A methionine on one of the target's helices is the most distinctive residue of this site, its flexible, greasy side chain sharing the surface with aromatic rings and polar loops. The target was a glutathione S-transferase domain protein, and the binder a 75-residue helical minibinder. Every structure and outcome described here was computed, and none was measured.

Target sequence: MNTIVHITTRTDWQAAQRAGEYQHPSLTTDGYIHCSLPTEGQLLMVANAYFAGQPDLVLLVMDRQRLTAPVQDEEFENSGLFFPHVYGSINAAAVLQVLDFLPQADGSFTLPTALSGTHNTAEQEKHPLPRTLVP

Starting binder sequence: MSAKERRRRELRRIYEEALEEVVRIARDRGLSYMELADLALEILRRRGVGSDRVYYLFAEAIAWSYREYYRRFRQ

The predicted pose of the binder on its target:
């Protein structure tokens, strides 16, 4: 699967469009930009965990093969969960689509309709959050 | 076993124990998704072993797993 997503604010994306590339503070603090697969097991879990209730967010829907910076799938904090990390700025040409990403009334997010058919492969299922820990 | 593998096992155990506790506490209470996640986070934080970043993600995974399990049995 070549599609990965990044959650950011509309304001930050608009500034990136003017600059021709997108940068995030995580490049300084972590060395990479945090991305996820466009799935309930990654995108929504990240969104609900870290962005709950935040208005005015957008999704950058990207083709990882168009990114000029290296992309590596890496384990998050020994969790057993692997996420795409972009080691550099995101070039605008890699961004295929920008979707509004607004929370529901309770603050949680749902998968945008545009993404509902993009993740249905066995490789995508190797990286979801552990949804089967219920006996 | 490596230190990394030991840490993964410890985090897995913490996750599973928190999920079992959420299942026991939330039964028949009609909690919303966000309320389930908050409950899970409170339980995870009592352990003091993981970072808040990992616990936020685990709390969402627990809430999702509970809603998926609970929804199936109600259908």
């Amino acid at each position: 699967m070549n599609t990965i997503v990044h959650i950011t604010t509309r304001t930050d994306w608009q500034a990136a469009q003017r600059a021709g590339e997108y940068q995030h503070p995580s490049l300084t603090t972590d060395g990479y930009i945090h991305c996820s697969l466009p799935t309930e097991g990654q995108l929504l879990m990240v969104a609900n965990a870290y962005f709950a209730g935040q208005p005015d967010l957008v999704l950058l829907v990207m083709d990882r093969q168009r990114l000029t910076a290296p992309v590596q799938d890496e384990e998050f904090e020994n969790s057993g969960l692997f996420f795409p990390h972009v080691y550099g700025s995101i070039n605008a040409a890699a961004v295929l689509q920008v979707l509004d990403f607004l929370p529901q009334a309770d603050g949680s997010f749902t998968l945008p309709t545009a993404l509902s058919g993009t993740h249905n492969t066995a490789e995508q299922e190797k990286h979801p959050l552990p949804r089967t820990l219920v006996p | 076993m490596s230190a990394k593998e030991r840490r993964r096992r410890e985090l897995r155990r913490i996750y599973e124990e928190a999920l079992e506790e959420v299942v026991r506490i939330a039964r028949d209470r009609g909690l919303s998704y966000m309320e389930l996640a908050d409950l899970a986070l409170e339980i995870l934080r009592r352990r003091g072993v993981g970072s808040d970043r990992v616990y936020y993600l685990f709390a969402e995974a627990i809430a999702w797993s509970y809603r998926e399990y609970y929804r199936r049995f109600r259908q």

## Variant 1: R53L

R53L replaced an arginine on the binder's third helix with leucine. The starting design could not be docked reliably, so Arg53 had no assignable partners. The variant scored below the start and was dropped. Its placement was uncertain too, leaving no contacts to explain the result.

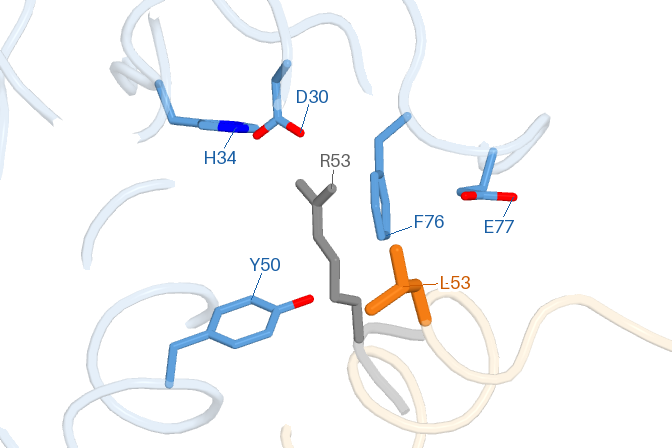
R53L, with the old side chain in gray, the new one in orange, and target residues including His34, Tyr50 and Phe76 in blue. Throughout, dashed lines are the polar contacts of just the one model drawn; the text follows the consensus of the predictions, so the two can differ.

## Variant 2: S65E

Further along that helix, S65E put a glutamate in place of Ser65, whose partners were likewise unknown. The modelled interface improved, and this became the running best. The binder now took a defined position, with Glu65 forming a salt bridge to target Arg131. That charge pairing may have helped it settle.

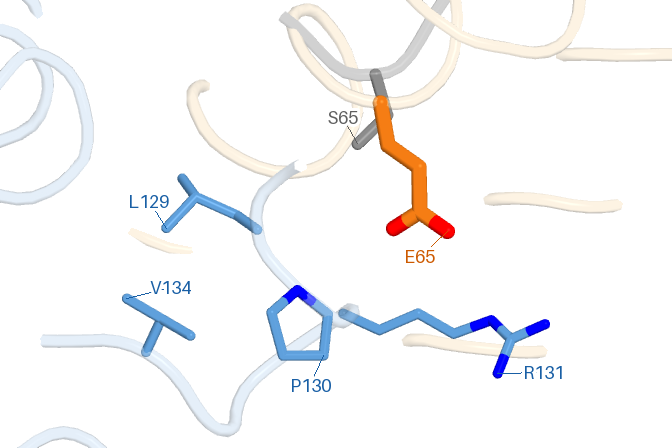
S65E beside target Leu129, Pro130, Arg131 and Val134.

## Variant 3: Y15F

Y15F removed the hydroxyl from Tyr15, a residue on the binder's first helix that only grazed target Thr132. The predicted effect was strongly negative, and tyrosine stayed. The binder no longer docked convincingly. The hydroxyl may matter, but so slight a contact does not explain the size of the loss.

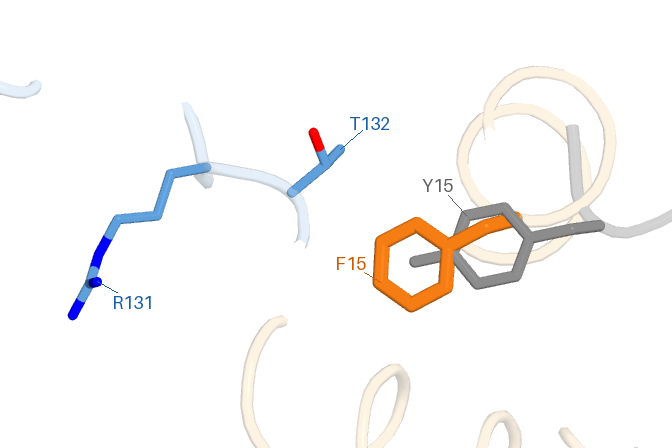
Y15F with target Arg131 and Thr132.

## Variant 4: Y15G and E60V

Y15G deleted the same side chain next to target Thr132, while E60V put valine in place of third-helix Glu60, which rested against target Asn48 and Ala49. The pair underperformed the running best in silico and was set aside. No reliable placement emerged. Glycine can destabilize a helix, but the two edits' effects could not be separated here.

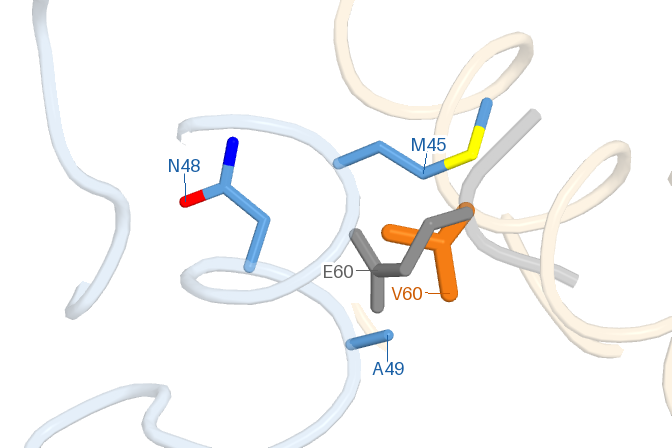
E60V with target Met45, Asn48 and Ala49.

## Variant 5: Y56R and A61M

Both edits fell on the binder's third helix: Y56R replaced a tyrosine lying against target Tyr50, and A61M lengthened an alanine that just reached target Met45. This variant scored far above the running best, and both edits were carried forward.

Arg56 still lay against target Tyr50, while Met61 packed against target Met45 and Leu81. Binder Val54 also picked up target Phe76 and Glu77. Methionine plausibly filled hydrophobic space that alanine had left open, though neither edit was tested alone.

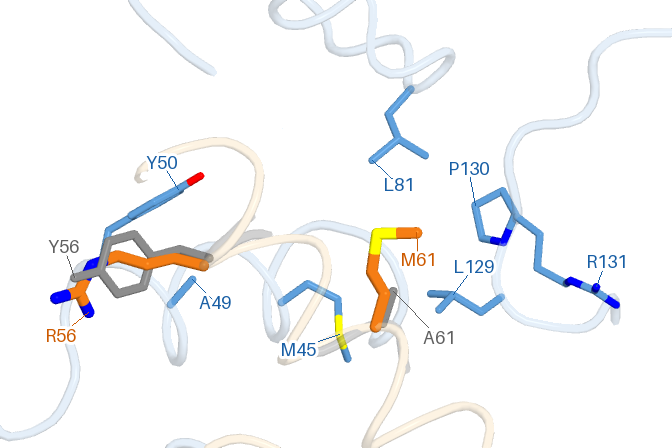
A61M and Y56R among target residues including Met45, Tyr50 and Leu81.

## Variant 6: V54Y

V54Y introduced a large ring where binder Val54 met target Phe76 and Glu77. The modelled interface deteriorated sharply, so valine was retained. Tyr54 held only the phenylalanine. Binder Arg53 gained target Tyr50, but binder Arg8 and Leu57 lost target Gly80 and Leu81, respectively. The ring was probably too bulky to sit against this loop without shifting its neighbours.

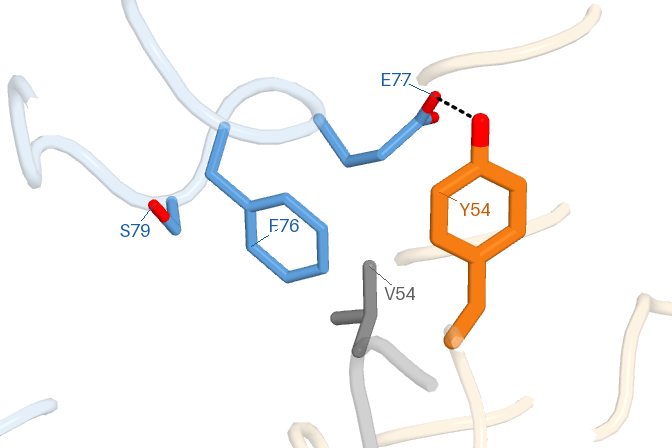
V54Y against target Phe76, Glu77 and Ser79.

## Variant 7: L57H

Binder Leu57 nestled among target Met45, Val46, Phe76, Leu81 and Phe83, and L57H exchanged it for histidine. The variant scored far below the running best and was discarded. The complex lost its defined arrangement, most likely because a polar imidazole is poorly accommodated in such a hydrophobic pocket.

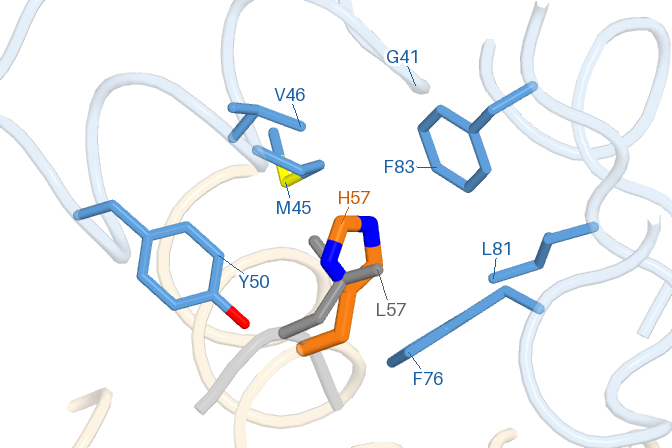
L57H with target residues including Met45, Val46, Phe76, Leu81 and Phe83.

## Variant 8: K4V and F58T

K4V removed a first-helix lysine salt-bridged to target Glu75, and F58T replaced a third-helix ring that leaned on target Ser79 and Leu81. Together they had a large negative predicted effect, and neither was kept.

Val4 merely brushed target Asn78, and Thr58 found no lasting partner. Binder Ser51 lost its hydrogen bond to target Glu77, and new contacts from binder Met34 and Arg53 did not compensate. Either edit could have loosened the hold on this stretch of the target.

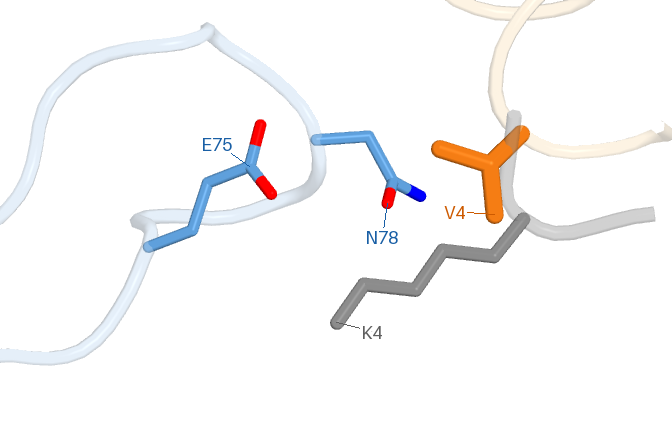
K4V near target Glu75 and Asn78.

## Variant 9: R12Y

R12Y put tyrosine on the first helix, where binder Arg12 lightly touched target Val134. The variant scored about level with the running best, which stood. Tyr12 made no persistent contact; binder Trp64 gained target His127, while binder Lys4 lost its salt bridge. Position 12 seemed peripheral.

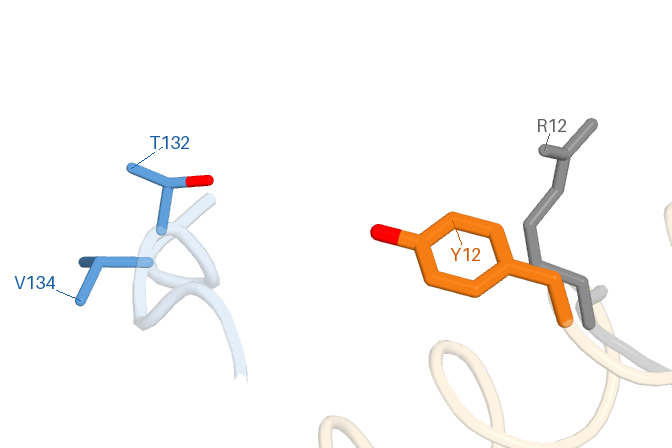
R12Y with target Thr132 and Val134.

## Variant 10: L11M and R56Y

L11M altered a first-helix leucine touching target Asn78, and R56Y restored the original tyrosine opposite target Tyr50. In silico, the pair underperformed by a wide margin and was rejected.

Both new residues kept those partners, but binder Lys4 lost its salt bridge and binder Arg8 parted from target Gly80. The result would fit a preference for arginine over tyrosine at position 56, although L11M could also have been responsible.

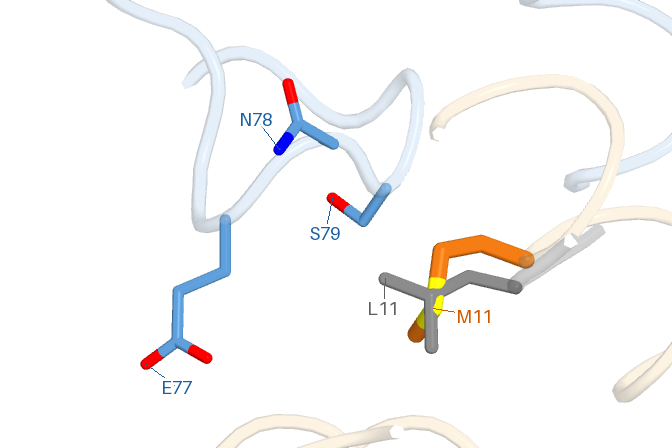
L11M beside target Glu77, Asn78 and Ser79.

## Variant 11: W64V

W64V shrank a third-helix tryptophan that lay against target Met45. The predicted effect was neutral, and the edit was not adopted. Val64 still reached that methionine, while binder Arg53 gained a salt bridge to target Asp30 and binder Val54 met target Ser79. The full indole ring appeared dispensable.

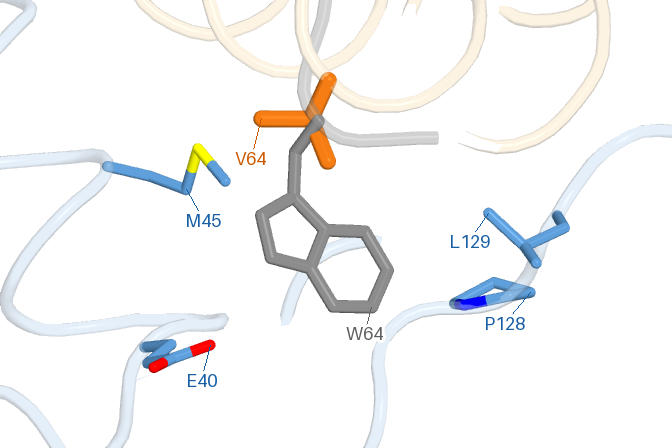
W64V with target Glu40, Met45, Pro128 and Leu129.

## Variant 12: E60V

E60V now came alone, replacing the glutamate that rested on target Asn48 and Ala49. The modelled interface improved greatly, making this the running best.

Val60 kept both partners and added target Met45. On the binder's second helix, Tyr33 gained a hydrogen bond to target Asn48 and packing against target Ser108, though binder Leu57 lost target Leu81. A compact nonpolar side chain probably suited this patch better than a carboxylate, which is costly to bury. In hindsight, Y15G was the likelier cause of the setback in variant 4, although the background had since changed.

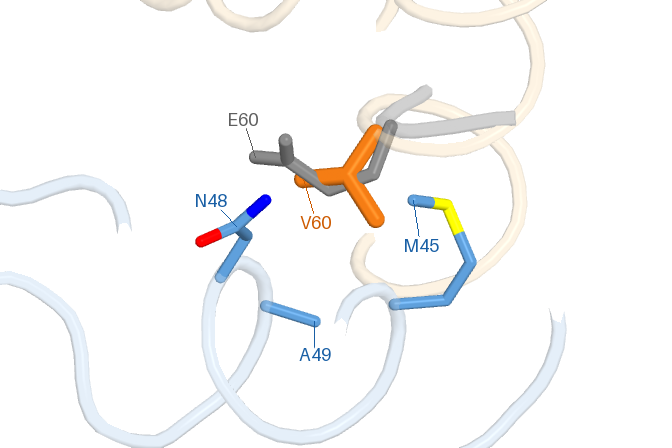
E60V facing target Met45, Asn48 and Ala49.

## Variant 13: R24M

R24M replaced a first-helix arginine with no consistent target partner. The modelled interface was about as good as before, and arginine stayed. Met24 was equally unengaged, which probably explains the indifference. Elsewhere, binder Glu20 met target Leu133 and binder Lys4 lost its salt bridge.

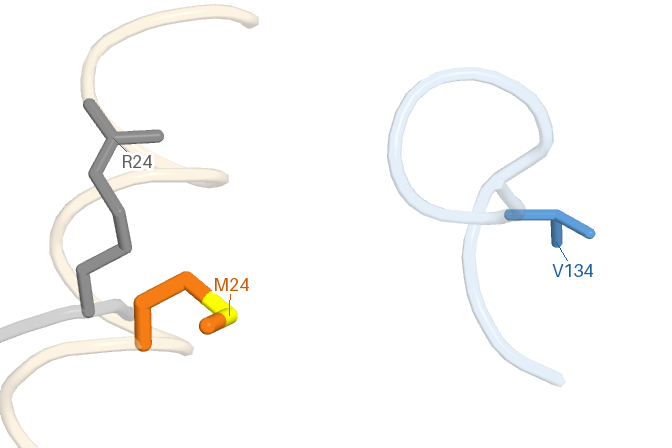
R24M shown with target Val134.

## Variant 14: E16M and V60L

E16M changed a first-helix glutamate that made no stable contact, and V60L enlarged the valine sitting on target Met45, Asn48 and Ala49. The combination scored far below the running best and went no further.

Met16 reached target Arg131, but Leu60 lost target Met45. Binder Tyr33 gave up its hydrogen bond, and binder Met34 left target Asp106. Leucine may have fitted poorly and displaced the second helix, but a contribution from E16M cannot be excluded.

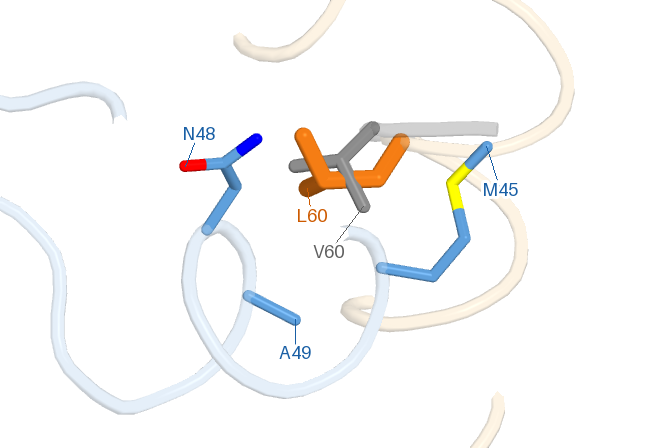
V60L with target Met45, Asn48 and Ala49.

## Variant 15: R56K

Binder Arg56 packed against target Tyr50 and by now also hydrogen-bonded to the backbone of target Ala49; R56K swapped it for lysine. The predicted effect was negligible, so arginine remained. Lys56 kept the packing without the hydrogen bond, suggesting that a long, positively charged side chain beside the ring was enough.

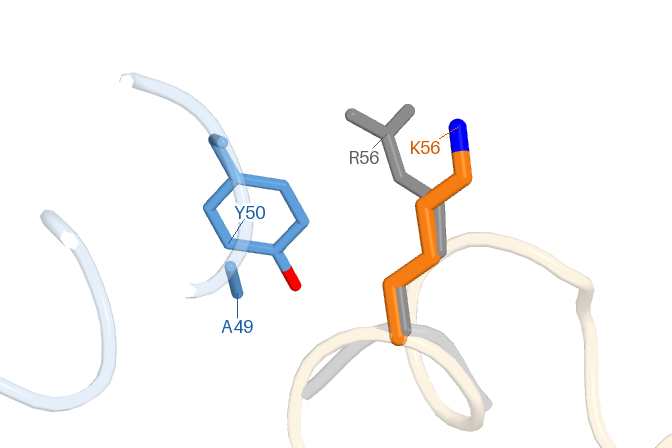
R56K beside target Ala49 and Tyr50.

## Variant 16: R7A and L19A

R7A and L19A trimmed two residues on the binder's first helix: Arg7, which touched target Asn78, and Leu19, which had no regular partner. The variant roughly matched the running best in silico and was not taken up. Ala7 still met target Asn78, Ala19 reached target Thr132, and binder Lys4 and Arg12 made new contacts. The helix may have adjusted to the smaller side chains.

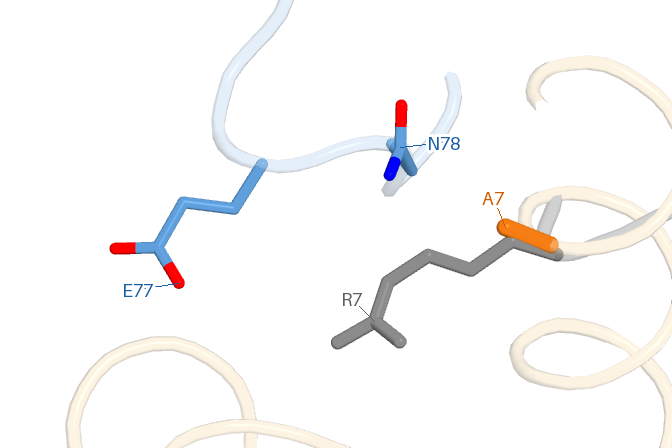
R7A with target Glu77 and Asn78.

## What the target wants

The best design overall was variant 12, which carried Y56R, E60V, A61M and S65E and scored far above the start.

Final binder sequence: MSAKERRRRELRRIYEEALEEVVRIARDRGLSYMELADLALEILRRRGVGSDRVYRLFAVMIAWEYREYYRRFRQ

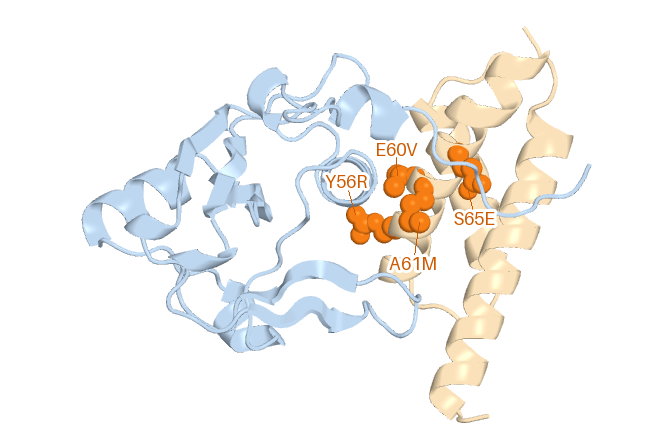
The final complex, with the target in pale blue, the binder in pale orange, and side chains that differ from the start as orange spheres.

The binder's third helix carried most of this confidently modelled interface. The predictions favored a nonpolar core: leucine at 57 against target Met45, Tyr50, Phe76 and Phe83, flanked by compact valines at 54 and 60. They also favored methionine at 61 together with a long cationic residue at 56, and glutamate over serine at 65, although Glu65 ended up against target Pro130 without its earlier salt bridge.

Around that core, binder Lys4 and Arg8 paired with target Glu75, and binder Tyr33 and Ser51 supplied hydrogen bonds. Binder positions 7, 12, 19, 24 and 64 tolerated the substitutions tried. The predictions argued against histidine at 57, a bulky ring at 54 and replacing Tyr15. With less certainty, because those edits came in pairs, they also disfavored enlarging Val60 or shrinking Phe58.